# Designing a minibinder against the Prp protease of Lachnospiraceae

The most distinctive feature of this site is a lysine in a loop, a positive charge held just past the end of a strand. It belongs to the ribosomal processing cysteine protease Prp from Lachnospiraceae, a bacterial enzyme that trims a ribosomal protein. The stretch shown may be one domain of the full protein.

Target sequence: MMTKIKITNVPGYCHIRIEGHAGYGFANLLPEGNDIVCAAISVLGQTAAQCIMDMSEAGKVGIKEMTIKDALIDIKAIPKQIHKSELDIMVKTIKTGYELLAKAHPAYISLGWET

The lysine is Lys80. Beside it in the chain are Ile78 and Pro79, which end the strand, and Gln81, which continues the loop. The rest of the site is formed by Pro11 and Gly12 in another loop, and by Tyr13, Val61, Gly62 and Lys64 in strands. It is therefore a mixed surface, with greasy and flat patches between two positive charges.

The binder is a minibinder of 64 residues, and it begins as follows.

Starting design: AVEIVREALRQKLPEGYGPGWLPAVLEFLDEEAARDSSREAIVQFVRDYLPQDYAAALVARIRQ

A model of the two together, with the target as the first chain:
């Protein structure tokens, strides 16, 4: 089973969706809590969510959706025009993190990107 | 002023804007209007979230 990661970052709109379990721990017979791929996916997704919440607190983006729960992170945000570049850099950083993780564990991560 | 913005966005989106933007921005417009529907609050919303040329034309319509 793969985690599906889709990142849309187009003018005026950012949608980050991370859903599903990678299944790395099960496939490698690891004890509960030792799924290092799920842990890495979760940290990157929660980091993106926290950064967007911080930008919203600073008045830089409007948040349409912020869902953080087991096996699902779903974020929809609209940047103010003058702060768009700050959001773009953060999203590119998260995308790069997921690309590195997908290179290391290609059987567990499906990454889609739209800009 | 809110109705002018809503109608403009439904008629024509700013060029290059992606899927999902329209329902999201309309929801934020409604939220702003619920807090403060004054002309100046709506002008500020338009300037904050819409591209410059589109926003300038819309502000001019609001202030007529």
């Amino acid at each position: 089973m793969m985690t599906k990661i889709k990142i849309t970052n187009v003018p005026g709109y950012c949608h980050i969706r991370i859903e599903g379990h990678a299944g790395y721990g099960f496939a490698n017979l690891l004890p509960e809590g030792n799924d290092i791929v799920c842990a890495a996916i979760s940290v990157l997704g929660q980091t993106a969510a926290q950064c967007i919440m911080d930008m919203s607190e600073a008045g830089k983006v409007g948040i349409k959706e912020m869902t953080i729960k087991d096996a699902l992170i779903d974020i929809k945000a609209i940047p103010k025009q003058i702060h768009k570049s700050e959001l773009d850099i953060m999203v590119k950083t998260i995308k790069t993190g997921y690309e590195l993780l997908a290179k290391a564990h290609p059987a567990y991560i499906s990454l889609g990107w739209e800009t | 002023a809110v109705e002018i913005v809503r109608e403009a966005l439904r008629q024509k989106l700013p060029e290059g804007y992606g899927p999902g933007w329209l329902p999201a921005v309309l929801e934020f417009l409604d939220e702003e209007a619920a807090r403060d529907s004054s002309r100046e609050a709506i002008v500020q919303f338009v300037r904050d979230y819409l591209p410059q040329d589109y926003a300038a034309a819309l502000v001019a319509r609001i202030r007529q």

Three parts of the binder meet the target. In a loop, Tyr17 rests on target Pro11 and Gly12 and hydrogen-bonds to Gln81. In helix 2, Trp21 covers Gly12, Tyr13 and Ile78 and hydrogen-bonds to the backbone of Gly12. Ala24 and Phe28 lie over Lys64 and Ile78, with Phe28 also reaching Gly62 and Ile63, and Glu27 forms a salt bridge with Lys64. In helix 3, Asp48 forms a salt bridge with Lys80 and shares a backbone-to-backbone hydrogen bond with Gln81. Next to it, Tyr49 lies across Ile78, Pro79 and Lys80, while its own backbone hydrogen-bonds to Gln81.

All structures and binding effects described here are computed, and none has been measured in a laboratory. Each step below is compared with the current lead, the best design up to that point.

**Step 1.** Two loop changes come together: glycine 18 to valine and proline 51 to glutamine. The pair is less likely to bind, by the model, so the starting design stays the current lead. Before the changes, both residues are at the margin, Gly18 just reaching target Val10 and Pro51 just reaching Gln81. The model gives no dependable placement for either new side chain, so the contacts do not explain the result, and the two changes cannot be told apart.

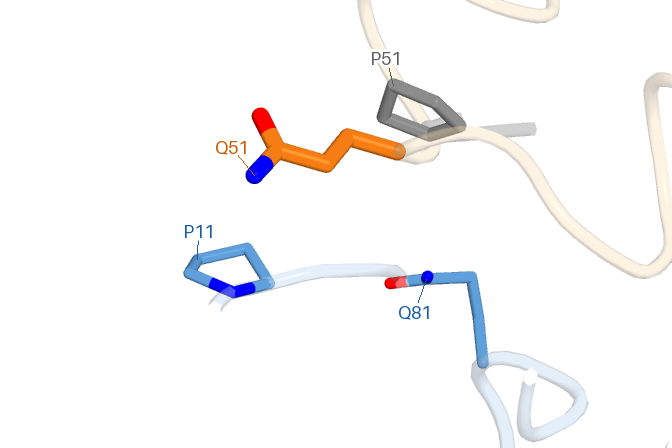
Proline 51 to glutamine in the binder, near target Pro11 and Gln81, with the old side chain gray, the new one orange and the target's residues blue. These views use one predicted model apiece and draw its polar contacts as dashes; a bond that most other predictions lack is treated as absent in the text.

**Step 2.** The change is aspartate 48 to phenylalanine, in helix 3. It is predicted to be strongly harmful, and it is not kept. In the current lead, Asp48 sets a negative charge against the positive charge of target Lys80. Phenylalanine has no charge, so the salt bridge cannot form, and this loss probably accounts for at least part of the drop. The new side chain's position is itself uncertain.

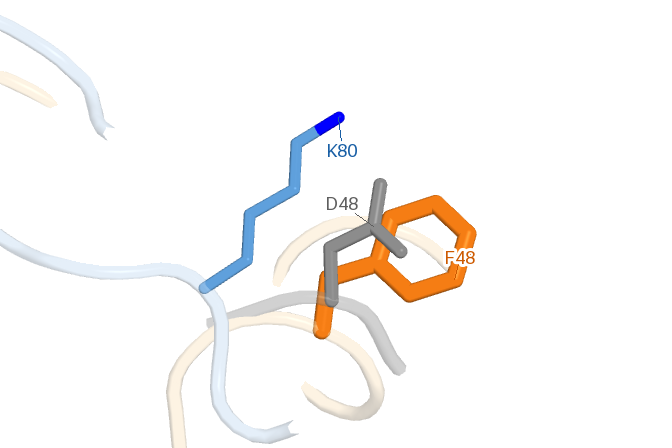
Aspartate 48 to phenylalanine in the binder, facing target Lys80.

**Step 3.** Next to that aspartate, the change is tyrosine 49 to serine. Computed binding goes down sharply, and the tyrosine stays. Tyr49 covers target Ile78, Pro79 and Lys80 with a broad aromatic ring. Serine is small and polar and can cover little of that surface, which is the likely reason for the loss, though the model does not place the variant with confidence.

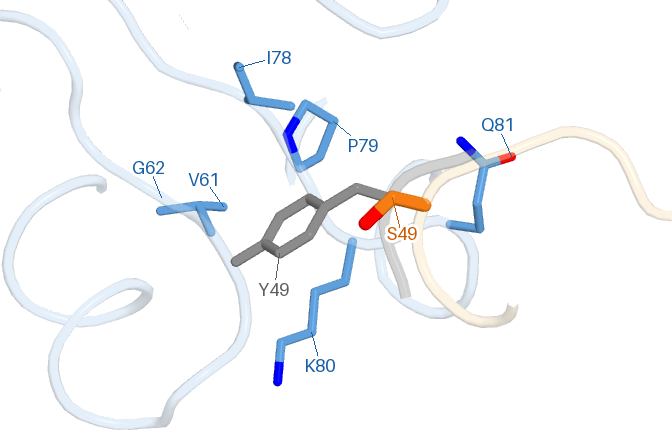
Tyrosine 49 to serine in the binder, laid onto the earlier design's pose, with target Ile78, Pro79, Lys80 and Gln81 among the residues drawn.

**Step 4.** At the same position, the change is tyrosine 49 to phenylalanine. It is predicted to be harmless, neither better nor worse than the current lead, which stays as it was. Phe49 keeps the contacts with target Ile78, Pro79 and Lys80, and the hydrogen bond to Gln81 also remains, since it comes from the binder's backbone. The two side chains differ only by a hydroxyl group, so the ring seems to matter here more than the hydroxyl.

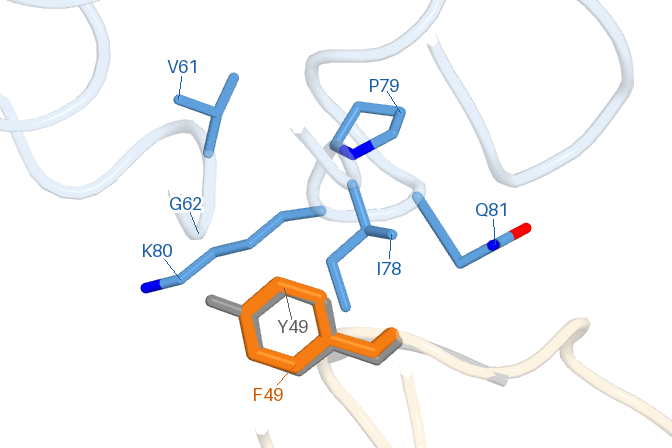
Tyrosine 49 to phenylalanine in the binder, over target Ile78, Pro79 and Lys80.

**Step 5.** Now tyrosine 49 to leucine. This is expected to reduce affinity by a large margin, and the current lead is unchanged. Leucine is greasy, as phenylalanine is, but it has no aromatic ring. Set beside the previous step, this suggests that greasiness alone is not enough over Ile78, Pro79 and Lys80 of the target. No reliable pose is available to show where Leu49 would go.

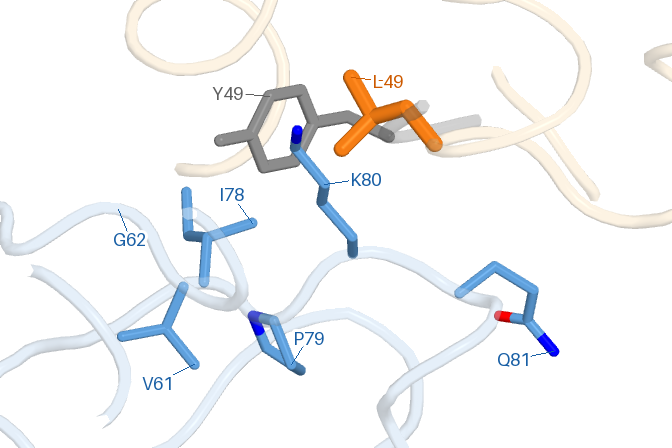
Tyrosine 49 to leucine in the binder, near target Ile78, Pro79 and Lys80.

**Step 6.** One residue along, the change is leucine 50 to asparagine. The predicted effect is neutral, and the change is not carried forward. Residue 50 has only a slight contact with target Gln81, and that is true of both side chains. Some contacts elsewhere disappear from the model, including the hydrogen bond from Trp21 to the backbone of Gly12, yet the prediction hardly moves. A position so near the edge probably has little influence.

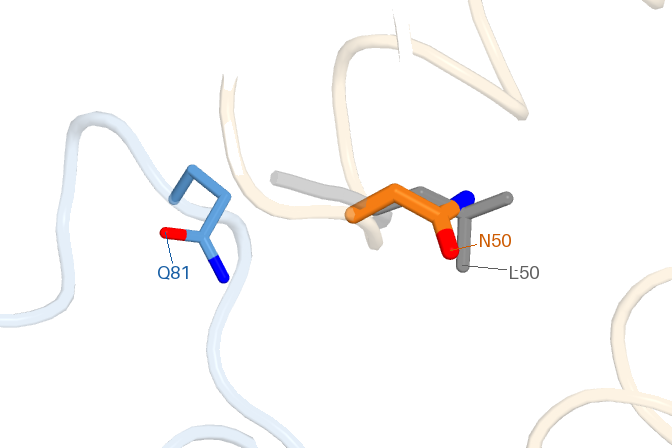
Leucine 50 to asparagine in the binder, beside target Gln81.

**Step 7.** Two changes are made at once: phenylalanine 28 to histidine in helix 2 and tyrosine 49 to methionine in helix 3. Together they are predicted to be very harmful, and neither is kept. In the current lead, Phe28 lies over target Gly62, Ile63, Lys64 and Ile78, and Tyr49 covers Ile78, Pro79 and Lys80. The new side chains have no trustworthy placement. Methionine lacks an aromatic ring, as leucine and serine do, but the share of each change in the loss is unknown.

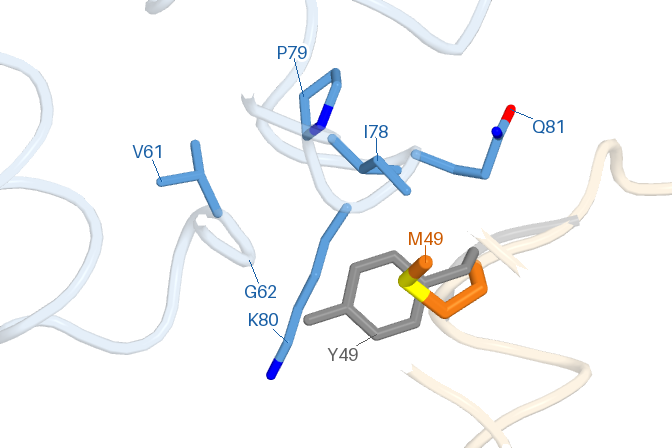
Tyrosine 49 to methionine in the binder, laid onto the earlier design's pose, near target Ile78, Pro79 and Lys80.

**Step 8.** The change is tyrosine 49 to tryptophan. This design is much more likely to bind, by the model, and it becomes the current lead. Trp49 keeps the contacts with target Ile78, Pro79 and Lys80 and adds Val61 and Gly62, while the backbone hydrogen bond to Gln81 remains. The larger aromatic surface is a plausible source of the gain. It comes even though Trp21 loses its hydrogen bond to the backbone of Gly12 and its contact with Tyr13.

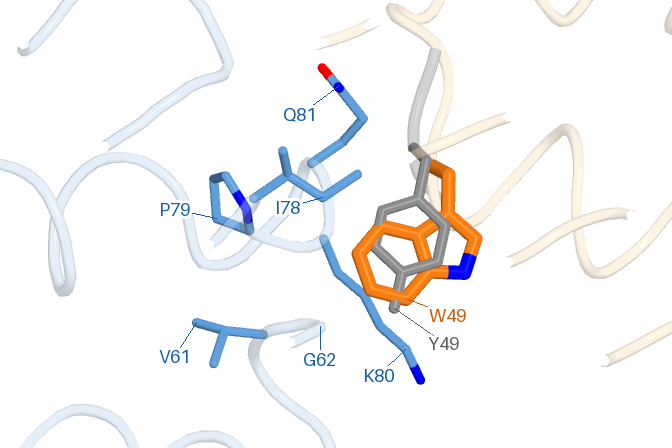
Tyrosine 49 to tryptophan in the binder, over target Val61, Gly62, Ile78, Pro79 and Lys80.

**Step 9.** With Trp49 in place, two changes are tried together: alanine 24 to methionine and aspartate 48 to glutamate. Computed binding falls steeply, and the current lead stands. Met24 touches more of the target than Ala24 does, adding Tyr13 and Ala77 to Lys64 and Ile78. Glu48 keeps the salt bridge with Lys80 and the backbone hydrogen bond with Gln81. These contacts do not account for the drop, and this step alone does not show which change is responsible.

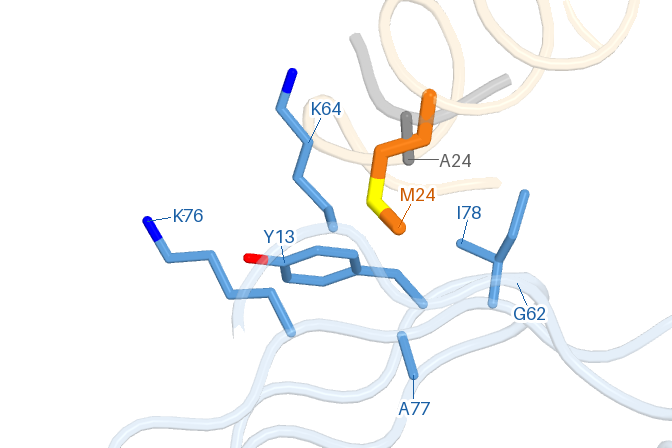
Alanine 24 to methionine in the binder, near target Tyr13, Lys64, Ala77 and Ile78.

**Step 10.** In helix 2, the change is valine 25 to isoleucine. It is predicted to be harmful, and valine is retained. Val25 rests on target Ile78, whereas Ile25 has only a faint contact there. The two side chains differ by a single carbon, so the extra bulk may fit less well, but the contacts give only a modest clue.

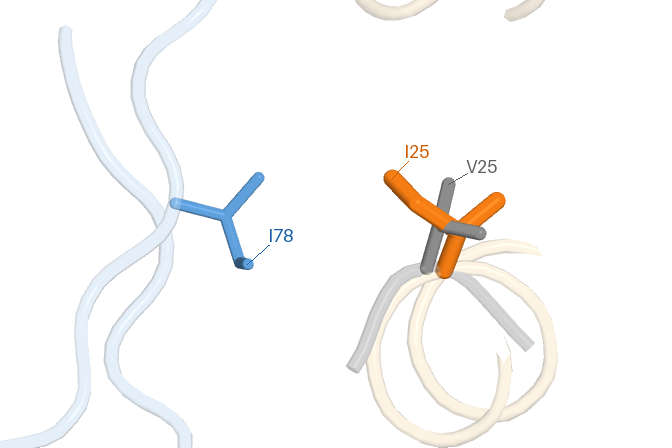
Valine 25 to isoleucine in the binder, beside target Ile78.

**Step 11.** The change is tryptophan 21 to leucine. The predicted effect is strongly negative, and the tryptophan stays. In the current lead, Trp21 lies against target Gly12 and Ile78. Leucine offers a smaller surface without an aromatic ring, which may be why it does poorly, although its own placement is unclear.

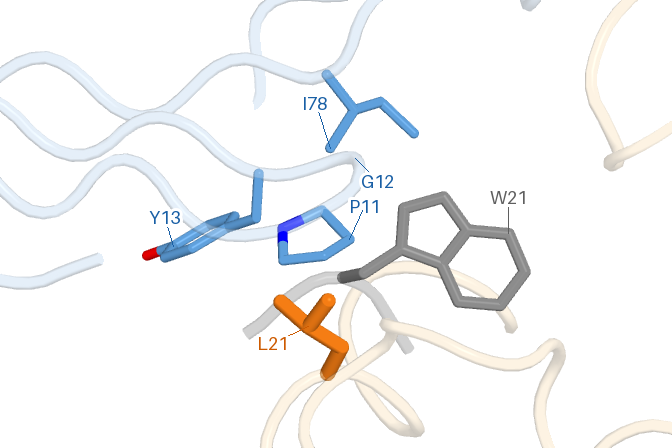
Tryptophan 21 to leucine in the binder, laid onto the earlier design's pose, near target Pro11, Gly12, Tyr13 and Ile78.

**Step 12.** In the loop before helix 2, the change is tyrosine 17 to phenylalanine. This is expected to reduce affinity greatly, so it is dropped. Phe17 still rests on target Pro11 and Gly12, but the hydrogen bonds that Tyr17 makes to Gln81 and Lys84 are gone. The only group removed is the hydroxyl, so its polar contacts are the likely loss. At position 49 the same swap made no difference.

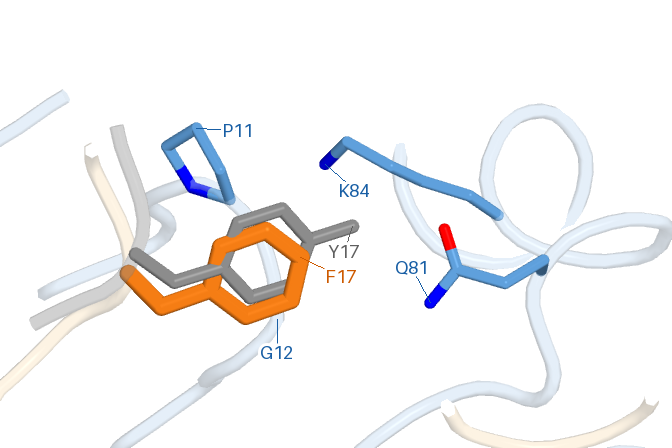
Tyrosine 17 to phenylalanine in the binder, near target Pro11, Gly12, Gln81 and Lys84.

**Step 13.** The change is glycine 20 to phenylalanine, at the start of the helix 2 contact region. It is much less likely to bind, by the model, and the glycine remains. Gly20 just meets target Tyr13, while Phe20 lies over Tyr13, Lys64, Lys76 and Ile78. Against this, Val25 loses Ile78, Phe28 loses Ile63 and Pro51 loses Gln81. The bulky ring may disturb its neighbors by more than its own contacts repay.

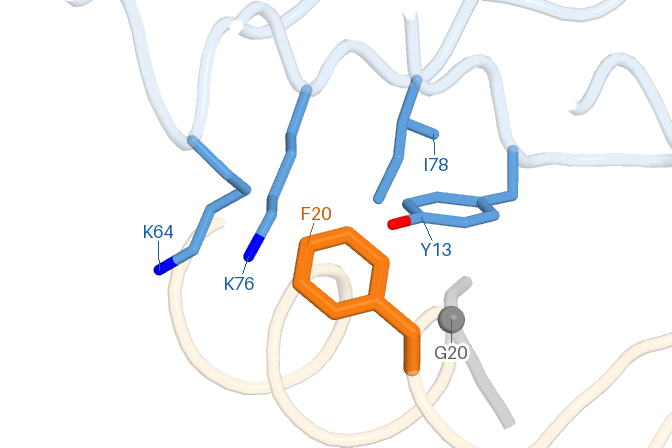
Glycine 20 to phenylalanine in the binder, near target Tyr13, Lys64, Lys76 and Ile78.

**Step 14.** Further along helix 2, the change is phenylalanine 28 to methionine. It is predicted to be severely harmful, and the current lead does not change. Phe28 covers target Gly62, Ile63 and Ile78. Met28 keeps only weak contact with Ile78 and Lys64, and Val25 also loses its hold on Ile78. The reduced contact is a reasonable explanation, since methionine offers no polar interaction in exchange.

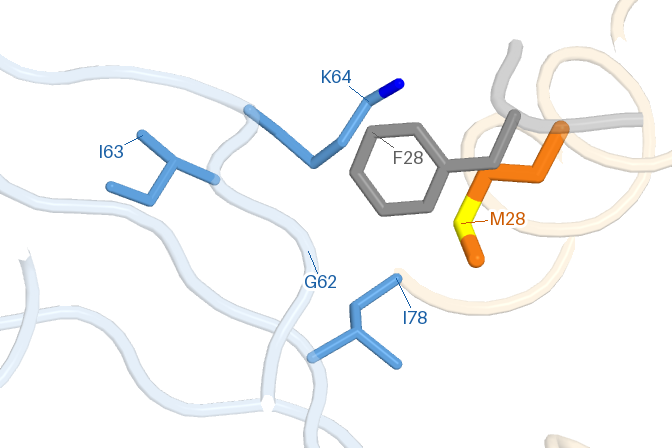
Phenylalanine 28 to methionine in the binder, near target Gly62, Ile63, Lys64 and Ile78.

**Step 15.** The change is aspartate 48 to glutamate, this time alone. Computed binding again goes down by a wide margin, and aspartate is kept. Glu48 has the same negative charge, the same salt bridge with target Lys80 and the same backbone hydrogen bond with Gln81. The listed contacts therefore do not explain the loss. Glutamate is one carbon longer, and the site may be sensitive to that length. The result also shows that this change is enough to produce a large drop like that of step 9, leaving the effect of Met24 unknown.

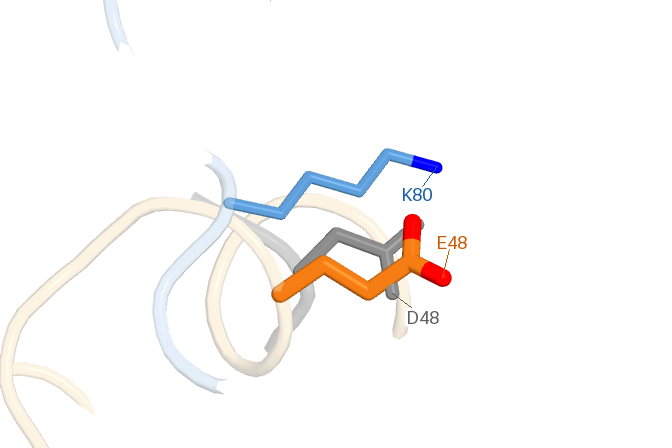
Aspartate 48 to glutamate in the binder, facing target Lys80.

**Step 16.** Two helix 2 changes come together: tryptophan 21 to phenylalanine and phenylalanine 28 to glutamine. The pair is expected to enhance affinity, and both changes pass into the new current lead. Phe21 still rests on target Gly12 but no longer on Ile78. Gln28 gives up Gly62 and Ile63, keeps Ile78, and gains contact and a hydrogen bond with Lys64. Glu31 now forms a salt bridge with Lys64, in place of the one from Glu27. More polar contact with that lysine may be what helps, but the two changes are not separated.

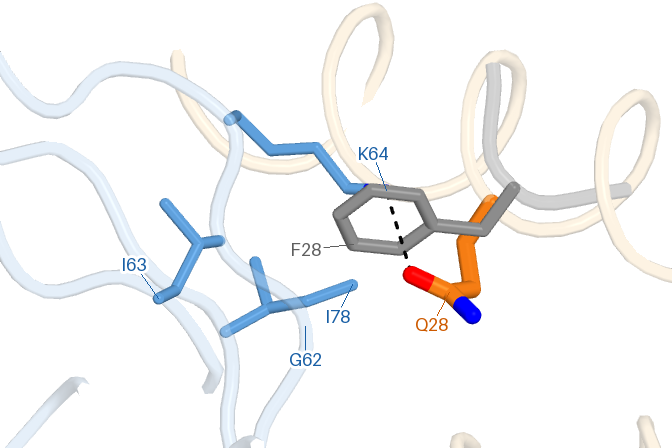
Phenylalanine 28 to glutamine in the binder, near target Gly62, Ile63, Lys64 and Ile78.

**Step 17.** Two helix 3 changes are paired: arginine 39 to glutamate and tryptophan 49 back to tyrosine. By the model the pair makes no real difference, and the current lead keeps Arg39 and Trp49. Residue 39 has no steady contact with the target in either form. Tyr49 gives up target Val61 and Gly62 but holds Ile78, Pro79 and Lys80, so the aromatic cover largely survives. Whether one change offsets the other cannot be told.

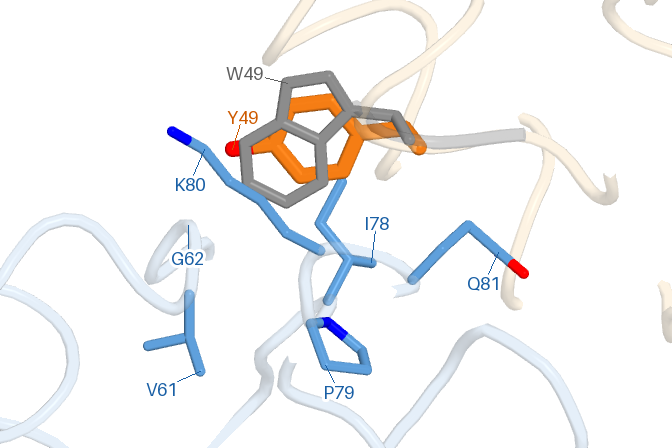
Tryptophan 49 to tyrosine in the binder, near target Val61, Gly62, Ile78, Pro79 and Lys80.

**Step 18.** Also in helix 3, the change is glutamine 44 to arginine. It is predicted to be neutral, and it is not adopted. Neither side chain has a steady contact with the target, which fits the lack of effect. The added positive charge appears to be too far from the site to matter.

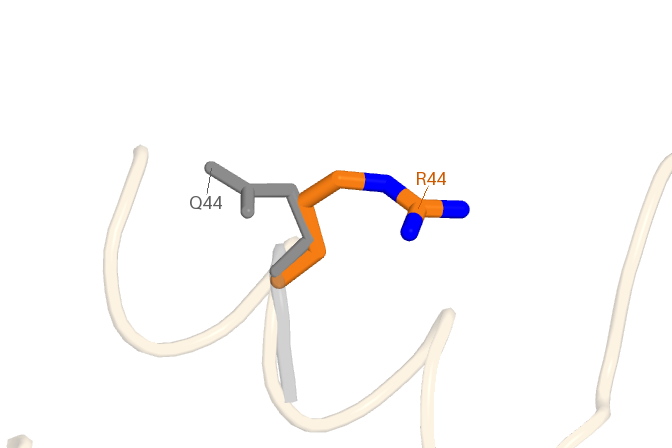
Glutamine 44 to arginine in the binder, with no target residue close enough to be drawn.

**Step 19.** Two changes are combined: tyrosine 17 to methionine in the loop and glutamate 27 to serine in helix 2. The predicted effect is negative, and the current lead holds. Met17 still touches target Pro11 but loses Gly12 and the hydrogen bond to Gln81. Ser27 stays in contact with Lys64, though without a negative charge. The missing hydrogen bond at position 17 is a likely contributor, as with phenylalanine there, but the part played by Ser27 is not isolated.

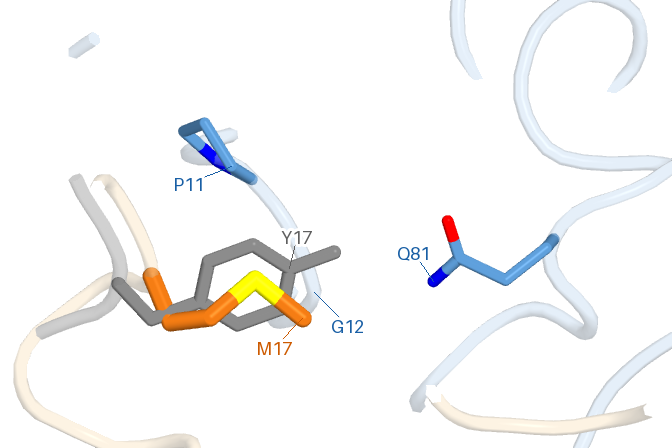
Tyrosine 17 to methionine in the binder, near target Pro11, Gly12 and Gln81.

The best design overall is the lead set in step 16. It differs from the start by tryptophan 49, phenylalanine 21 and glutamine 28, and it is predicted to bind far better than the starting design.

Final design: AVEIVREALRQKLPEGYGPGFLPAVLEQLDEEAARDSSREAIVQFVRDWLPQDYAAALVARIRQ

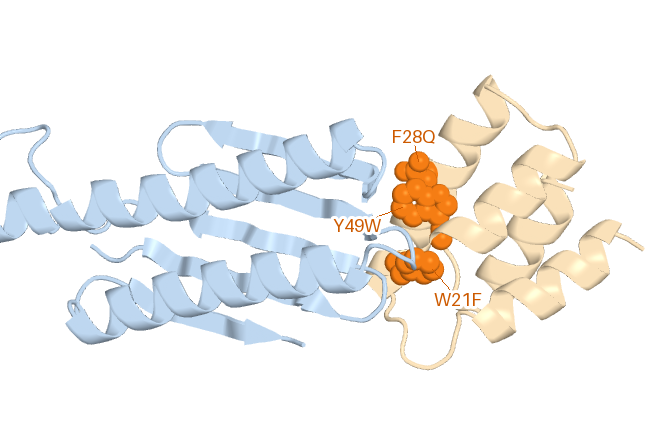
The whole final complex, with the target pale blue, the binder pale orange, and the side chains that differ from the start shown as orange spheres.

## What this target wants from a binder

The predictions favor a binder that lays an aromatic side chain over target Ile78, Pro79 and Lys80. Position 49 does this. Tryptophan gives a large computed gain over tyrosine in the first lead, and phenylalanine equals tyrosine there, while serine and leucine fare far worse. Tryptophan's advantage is less certain in the final design, where tyrosine, paired with a change at position 39, does about as well.

Beside it, position 48 favors aspartate, facing Lys80. Phenylalanine lacks the charge and glutamate keeps it, yet both are predicted to be much worse, so negative charge alone does not satisfy this spot.

Position 17 favors tyrosine, whose ring rests on Pro11 and Gly12 while its side chain hydrogen-bonds to Gln81. Both replacements that lose this bond are predicted to do worse, though one of them came with a second change.

In helix 2, position 21 appears to need an aromatic side chain near Gly12: leucine does poorly, and phenylalanine appears in the best design. Position 28 accepts glutamine, which hydrogen-bonds to Lys64, while methionine is a poor substitute for phenylalanine there. Because phenylalanine 21 and glutamine 28 arrived together, their separate merits remain open. Glutamate 31 adds a salt bridge with Lys64 in the final model.

What to avoid, by the same predictions, is extra bulk in helix 2 at positions 20 and 25, where a larger side chain is expected to cost affinity even if, as at position 20, it touches more of the target. Changes at positions 44 and 50, at or beyond the edge of the interface, are predicted to matter little. The broader lesson is that the number of contacts is a weak guide here, and that the kind of side chain, and sometimes its exact length, counts for more.